# Minibinder designs against Clavibacter uridine kinase

The target is uridine kinase from Clavibacter.

Target sequence: MPLYRASRAEVLASLADEFLHNYGRGRAFLAVDGGPLADPVAFAHDLAGVLRADGRGAYVARAADFVPDGGAVDADALRDGLVRPFRRAGGDVALRPGGDPVTDVPADAVLIVAGDALQAPELRGLWNAVVYLLLPDEPLATSGGDAGSSAQEAHARYIRQVNPRRAATMIVDVTDPELPRRVFADSC

Starting binder: PPLTDQDKMFAVFLHFRALDKKQGGNVSDAEIEALLQEFAPDLSPEKKEKLLAYIRNYMARGR

This is the structural model for those sequences.
């Protein structure tokens, strides 16, 4: 059989399979960690669709909804406003502050939280697993210090300070979002 | 376009997962080496060792 590059569907299915293999019991927490150019929210919705097709309740929340005044993700707000309420058995949970709660959340449901900087030290304990969305050619510093957006600058600082690629066990190169590429960590 | 080392490593991992499911676990080092030889024969020893460690961790955590 000839060797071929895995399709988007195969990559997503493999990520879901790996996650459920390791965290198949009880409520589980998956971060989709990506900068503003990687579109972690869209990827998280696709991954939730795969989990739902496998019969697992899957819910997507945006970390940005738990950032007061447009700053960095507030670990206390995210933990106390989303993660802890979701962990409670049989509970209804709002996926954003002030939102209508989702009801009948299964005891083995998966919460996927999508956003930037989700492997910051204050957030690291919230997740069972992290999918890191890699853009290998993304600038780590703004050209001339004045060209990029504030969000791109914050993401570049996060990359330098945390090195999220090293910490994540599930890494996906999303340079081509229609043909994501699974990456196994290497030190090259 | 040519396949990268990561594409070949993922092919090994996908075939490992298929074999693991078929056997209900207990995939041997020899079986994994056979997959490496078939799908990634030119992979550097460093990358082979990293993938093997990943697969062993995967099996240890899931069981």
């Amino acid at each position: 059989m000839p060797l071929y590059r895995a399709s988007r569907a195969e990559v997503l299915a493999s990520l879901a399979d790996e996650f459920l293999h390791n965290y198949g019991r009880g409520r589980a927490f998956l971060a989709v960690d990506g900068g503003p150019l990687a579109d972690p929210v869209a990827f998280a919705h696709d991954l939730a669709g795969v989990l739902r097709a496998d019969g697992r309740g899957a819910y997507v929340a945006r970390a940005a909804d738990f950032v007061p005044d447009g700053g960095a993700v507030d670990a206390d707000a995210l933990r106390d406003g989303l993660v802890r309420p979701f962990r409670r058995a049989g509970g209804d949970v709002a996926l954003r502050p002030g939102g209508d709660p989702v009801t009948d959340v299964p005891a083995d449901a998966v919460l996927i939280v999508a956003g930037d900087a989700l492997q910051a030290p204050e957030l690291r304990g919230l997740w069972n697993a992290v999918v890191y969305l890699l853009l290998p050619d993304e600038p780590l510093a703004t050209s001339g210090g004045d060209a990029g957006s504030s969000a791109q600058e914050a993401h570049a600082r996060y990359i330098r300070q945390v090195n999220p690629r090293r910490a994540a066990t599930m890494i996906v190169d999303v340079t081509d979002p229609e043909l994501p590429r699974r990456v196994f960590a290497d030190s090259c | 376009p040519p396949l990268t080392d990561q594409d070949k490593m993922f092919a090994v991992f996908l075939h490992f997962r298929a074999l693991d499911k078929k056997q209900g676990g207990n995939v041997s080092d020899a079986e994994i080496e056979a997959l490496l030889q078939e799908f990634a024969p030119d992979l550097s020893p460093e990358k082979k060792e990293k993938l093997l460690a990943y697969i062993r961790n995967y099996m240890a955590r899931g069981r």

All structures and binding outcomes here were computed, and none was measured in an experiment.

## T4->S/F10->N/L14->V

T4->S/F10->N/L14->V was predicted to bind far worse than the starting baseline. In the binder's first helix, F10 had nestled among target A6, V11, S14, R182 and F184, while T4 and L14 only grazed the surface. The variant could not be placed reliably, but trading that ring for a small polar amide was the likeliest cause.

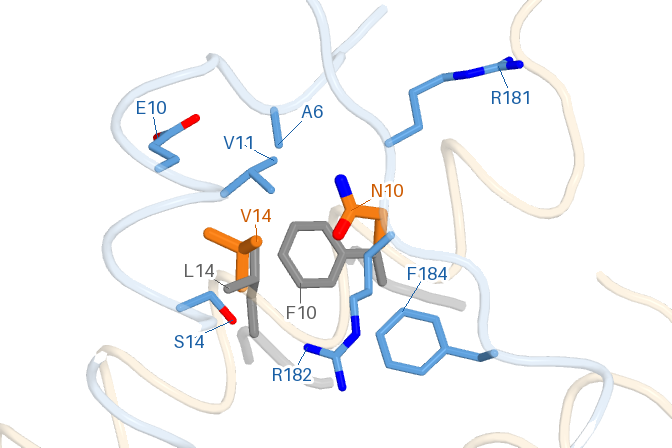
F10->N/L14->V near target A6, V11, S14 and F184, with old side chains gray, new ones orange and target residues blue. Each close-up shows one of several predicted models, with close polar atoms joined by dashes; the description keeps to bonds found in a majority of the models.

## F10->Y/L14->Y/Y58->R

With F10->Y/L14->Y/Y58->R, predicted binding was much worse. Besides altering the first helix, this design removed a third-helix ring that had rested against target E18 and H21. No dependable arrangement of the complex emerged, so contacts could not apportion the blame.

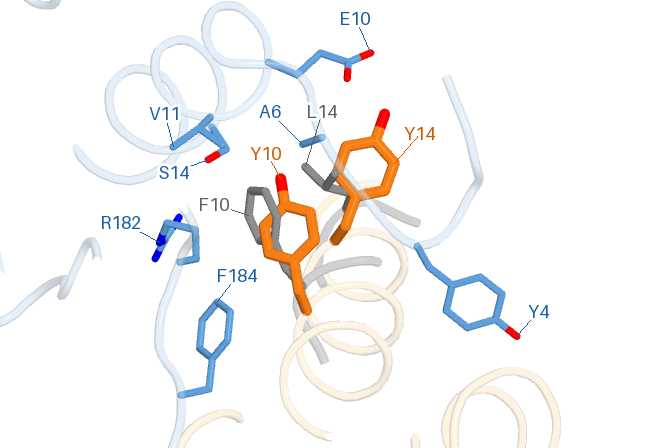
F10->Y/L14->Y beside target A6, E10, V11 and F184.

## F13->S/R17->K

F13->S/R17->K was expected to be a much weaker binder, and it sat differently on the target. Binder F13 had leaned on target F184, whereas serine only brushed target S14. Lysine kept the positive charge at binder position 17 but lost the salt bridge to target D17.

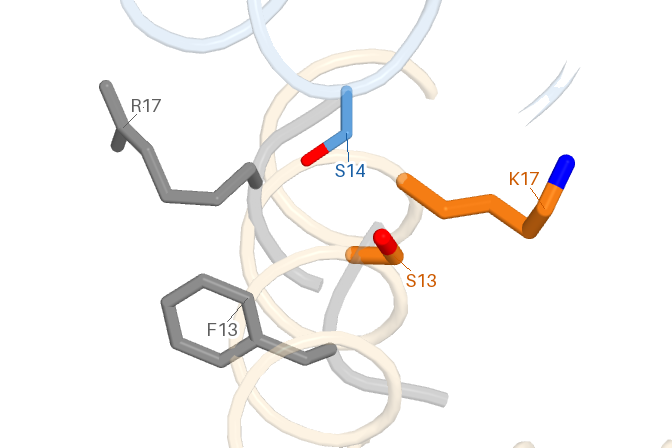
F13->S/R17->K near target S14, with the old binder superimposed on the new pose.

## F10->E/L14->I/K50->R

The F10->E/L14->I/K50->R design was predicted to bind worse. The new glutamate still touched target A6, R182 and F184 and hydrogen-bonded to the R182 backbone, but no longer reached V11 or S14. Binder I14 met target E10 and S14, and position 50 stayed marginal. The polar bond probably could not repay the lost hydrophobic burial.

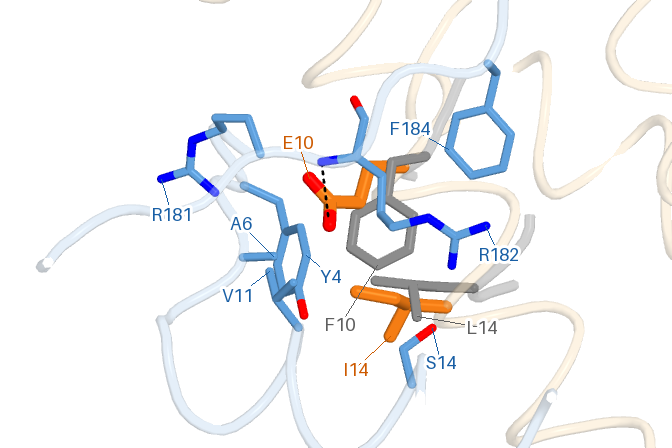
F10->E/L14->I among target A6, V11, S14, R182 and F184.

## L3->W/M9->Y/R17->H

Predicted binding fell sharply with L3->W/M9->Y/R17->H. In the binder's opening loop, tryptophan kept contact with target L3 but exchanged R5 for Y4. Binder Y9 touched target F184 as methionine had, yet binder L51 lost it, perhaps through crowding. Histidine lay against target D17 without arginine's salt bridge.

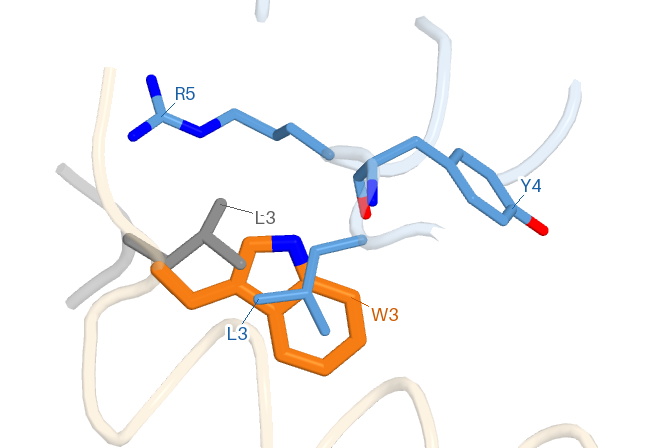
L3->W beside target L3, Y4 and R5.

## D7->V/A11->Q/K47->R

D7->V/A11->Q/K47->R was expected to bind far more weakly. Binder D7 had lain between target R5 and R181, forming a salt bridge with the latter, and valine could offer this basic patch no charge. Binder Q11 gained a hydrogen bond to the target Y4 backbone and R47 skimmed target S187, but binder F10 lost target V11.

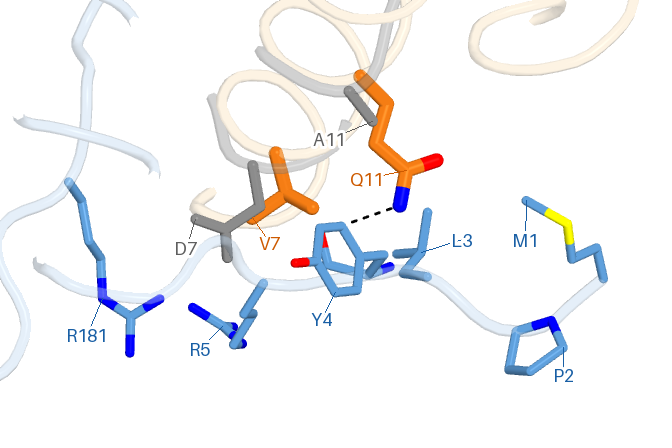
D7->V/A11->Q near target Y4, R5 and R181.

## L36->F/Y58->T

L36->F/Y58->T was predicted to bind better and became the baseline. Threonine kept the backbone hydrogen bond to target H21 but gave up the ring's packing against E18 and H21. Position 36, in the second helix, had no lasting target contact before or after.

Elsewhere, binder P1 and T4 gained hydrogen bonds to target R5 and R181, respectively, and binder A11 met target Y4. The larger F36 may have adjusted how the helices sat, though neither replacement was tested alone.

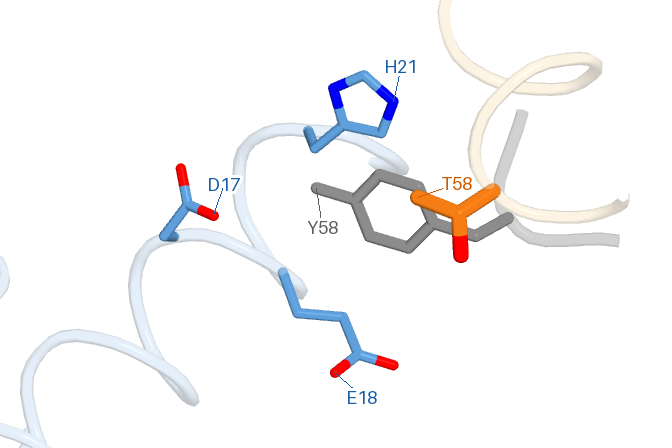
Y58->T beside target D17, E18 and H21.

## F10->V/L14->I/H15->V

A far weaker binder was expected from F10->V/L14->I/H15->V, for which no trustworthy complex was obtained. Binder L14 and H15 had both rested on target Y4 in the new baseline. Valine was probably too short to fill F10's site, and the β-branched replacements may also have strained the helix.

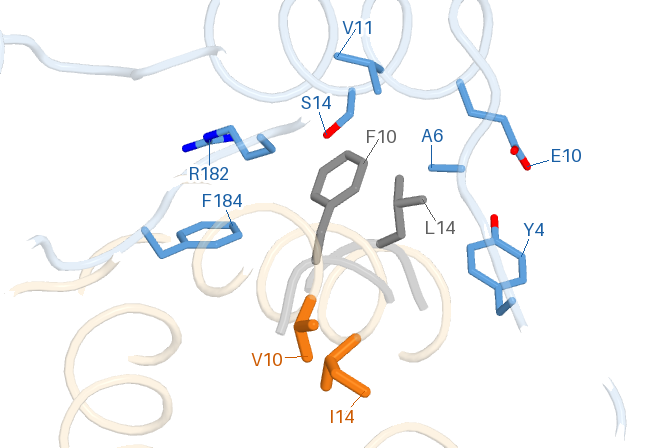
F10->V/L14->I near target Y4, V11 and F184, with the variant superimposed on the earlier design's pose.

## M9->I/L51->Y

M9->I/L51->Y was predicted to bind much worse. Both positions still touched target F184, and tyrosine added a hydrogen bond to the target A185 backbone. Farther along the third helix, however, binder Y54 lost its packing with target E18, and T58 and G62 lost their backbone bonds to target H21. The bulkier ring may have levered that helix away.

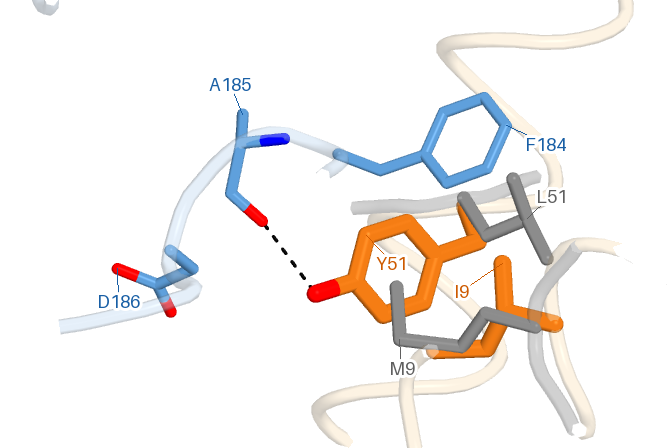
M9->I/L51->Y around target F184, A185 and D186.

## F13->M/L14->Y/R17->Y

For F13->M/L14->Y/R17->Y, the prediction was much weaker binding. Methionine retained target F184 but not E18, and binder Y14 moved from target Y4 to E10. Binder Y17 lay across target D17, E18 and H21 without arginine's salt bridge or hydrogen bond. Binder F10 also lost target F184, suggesting a disturbed hydrophobic center.

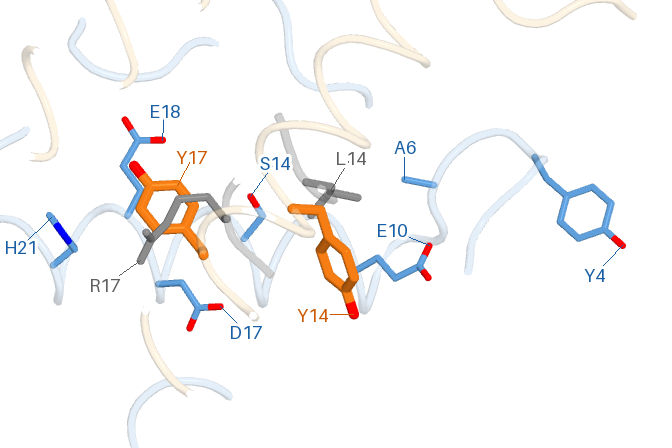
L14->Y/R17->Y near target Y4, E10, D17, E18 and H21.

## F13->S/K21->G/L51->Y

F13->S/K21->G/L51->Y was expected to be a far weaker binder. Serine scarcely reached target F184, which phenylalanine had covered along with E18, although binder Y51 still touched it. Glycine removed K21's salt bridge to target D17, and binder R17 lost its own as well. Both nonpolar packing and charge pairing had thinned.

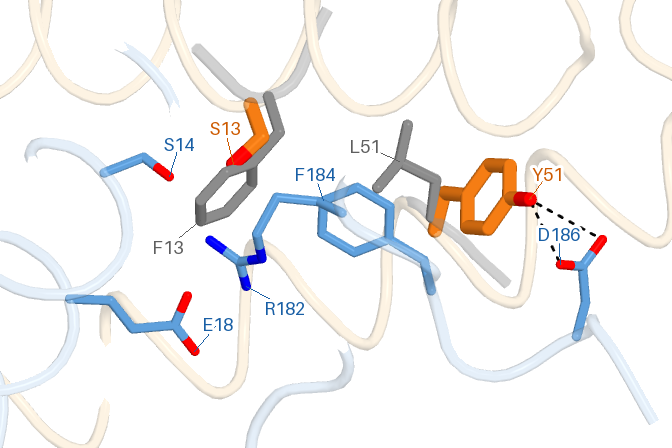
F13->S/L51->Y around target E18, R182 and F184.

## R17->Q/N57->D/T58->Y

R17->Q/N57->D/T58->Y was predicted to bind better and was carried forward as the baseline, with F36 retained. Arginine had engaged target D17 and H21; glutamine instead settled against target S14, hydrogen-bonding to its side chain and backbone. An amide can both donate and accept, which suits a serine.

The restored binder Y58 again lay against target E18 and H21, while position 57 stayed off the interface. Either new set of contacts could have helped, but the arginine salt bridge was evidently dispensable here.

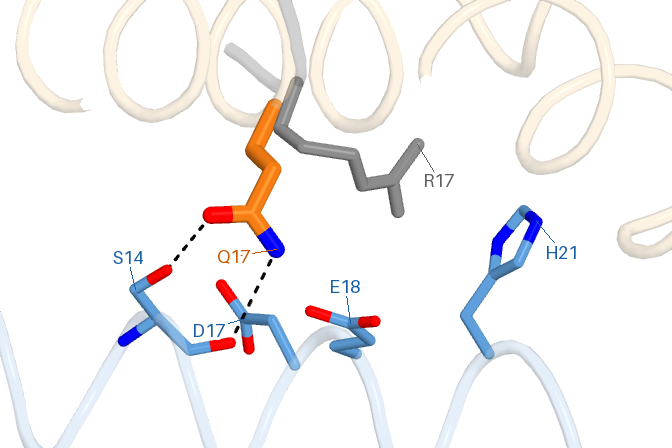
R17->Q among target S14, D17, E18 and H21.

## A11->K/L14->M/P41->A

A11->K/L14->M/P41->A was predicted to bind about as well as the baseline, which was kept. Lysine exchanged alanine's packing on target Y4 for a hydrogen bond to its backbone. Methionine held target E10 but let go of Y4, and loop position 41 remained out of contact. This edge seemed fairly tolerant.

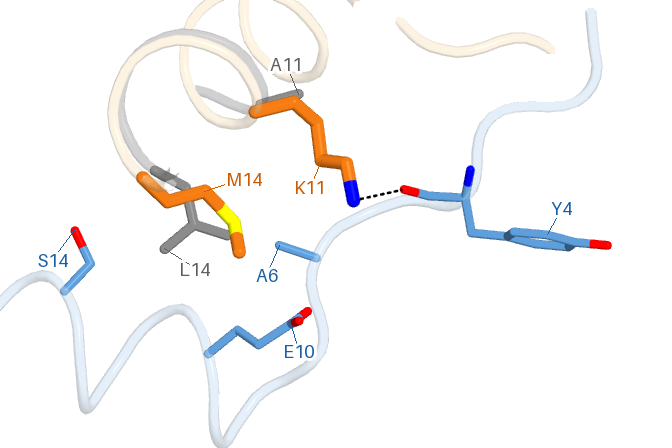
A11->K/L14->M beside target Y4 and E10.

## F10->Y/H15->V/D20->L

Weaker binding was expected for F10->Y/H15->V/D20->L. Tyrosine preserved phenylalanine's contacts and added a hydrogen bond to target S14. Valine lost histidine's contact with target Y4, binder L14 lost target E10, and position 20 still only grazed target H21. Those losses, or the cost of burying a hydroxyl, may have outweighed the new bond.

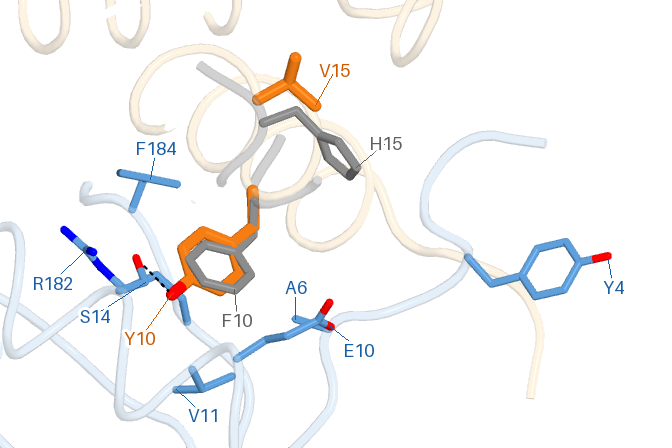
F10->Y/H15->V near target Y4, V11, S14 and F184.

## F10->Y/K21->Q/E38->I

F10->Y/K21->Q/E38->I was predicted to bind worse. Tyrosine again bonded to target S14, but this time lost A6 and V11. Glutamine reduced the salt bridge with target D17 to a neutral hydrogen bond. Binder I38, previously a noncontacting glutamate, reached target P2 and Y4, while binder L14 and H15 came away from Y4.

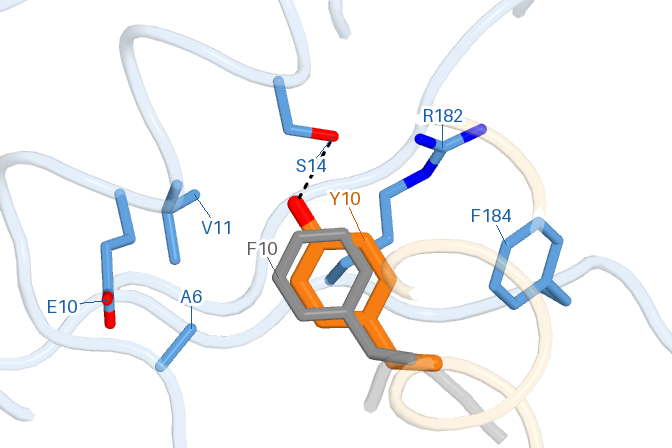
F10->Y among target A6, V11, S14, R182 and F184.

## T4->D/Q17->H/Y58->H

T4->D/Q17->H/Y58->H was expected to be a much weaker binder. Aspartate turned a glancing contact with target R181 into a salt bridge. However, binder H17 touched target D17 in place of glutamine's bonds to S14, and binder H58 exchanged target E18 and H21 for a backbone bond to N22. Binder Q6 also lost its bond to the target F184 backbone, suggesting a shifted fit.

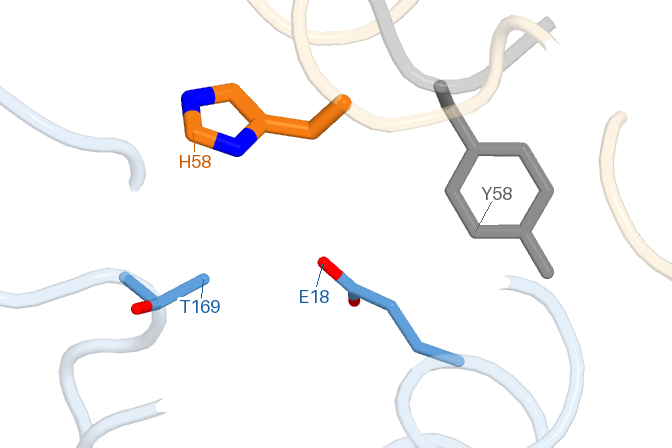
Y58->H with target E18 and T169, with the old binder superimposed on the new pose.

## What this target wants

The best design differed from the start by R17->Q/L36->F/N57->D. It was predicted to bind far better, with a confidently modelled interface.

Final binder: PPLTDQDKMFAVFLHFQALDKKQGGNVSDAEIEALFQEFAPDLSPEKKEKLLAYIRDYMARGR

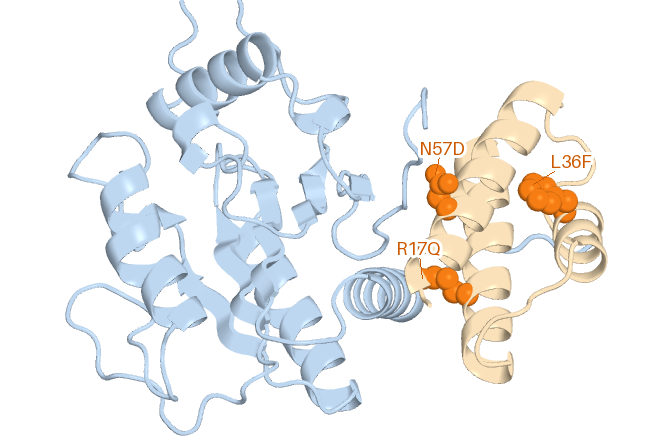
The final complex, with the target pale blue, the binder pale orange and side chains that differ from the start as orange spheres.

Because replacements always came in groups, single-position preferences remained inferences. The predictions favored a hydrophobic center, with binder F10 among target A6, V11, S14, R182 and F184, and binder M9, F13, L51 and Y54 gathered around F184. Every design replacing F10, M9, F13 or L51 fared worse.

Around that center, they favored an acidic binder D7 facing target R5 and R181, an amide at Q17 facing target S14, and a basic K21 facing target D17. Binder Q6 bonded to the target F184 backbone, and Y54 to target E18 and R182. At binder position 58, tyrosine and threonine both appeared in improved designs, each keeping the backbone bond to target H21. F36 and D57 accompanied gains without steady target contact.

The predictions argued against shrinking or adding polarity to F10 and F13, enlarging L51 to tyrosine, removing the charges at positions 7 and 21, and placing a ring at position 17. A new hydrogen bond or salt bridge was seldom enough when established contacts were lost.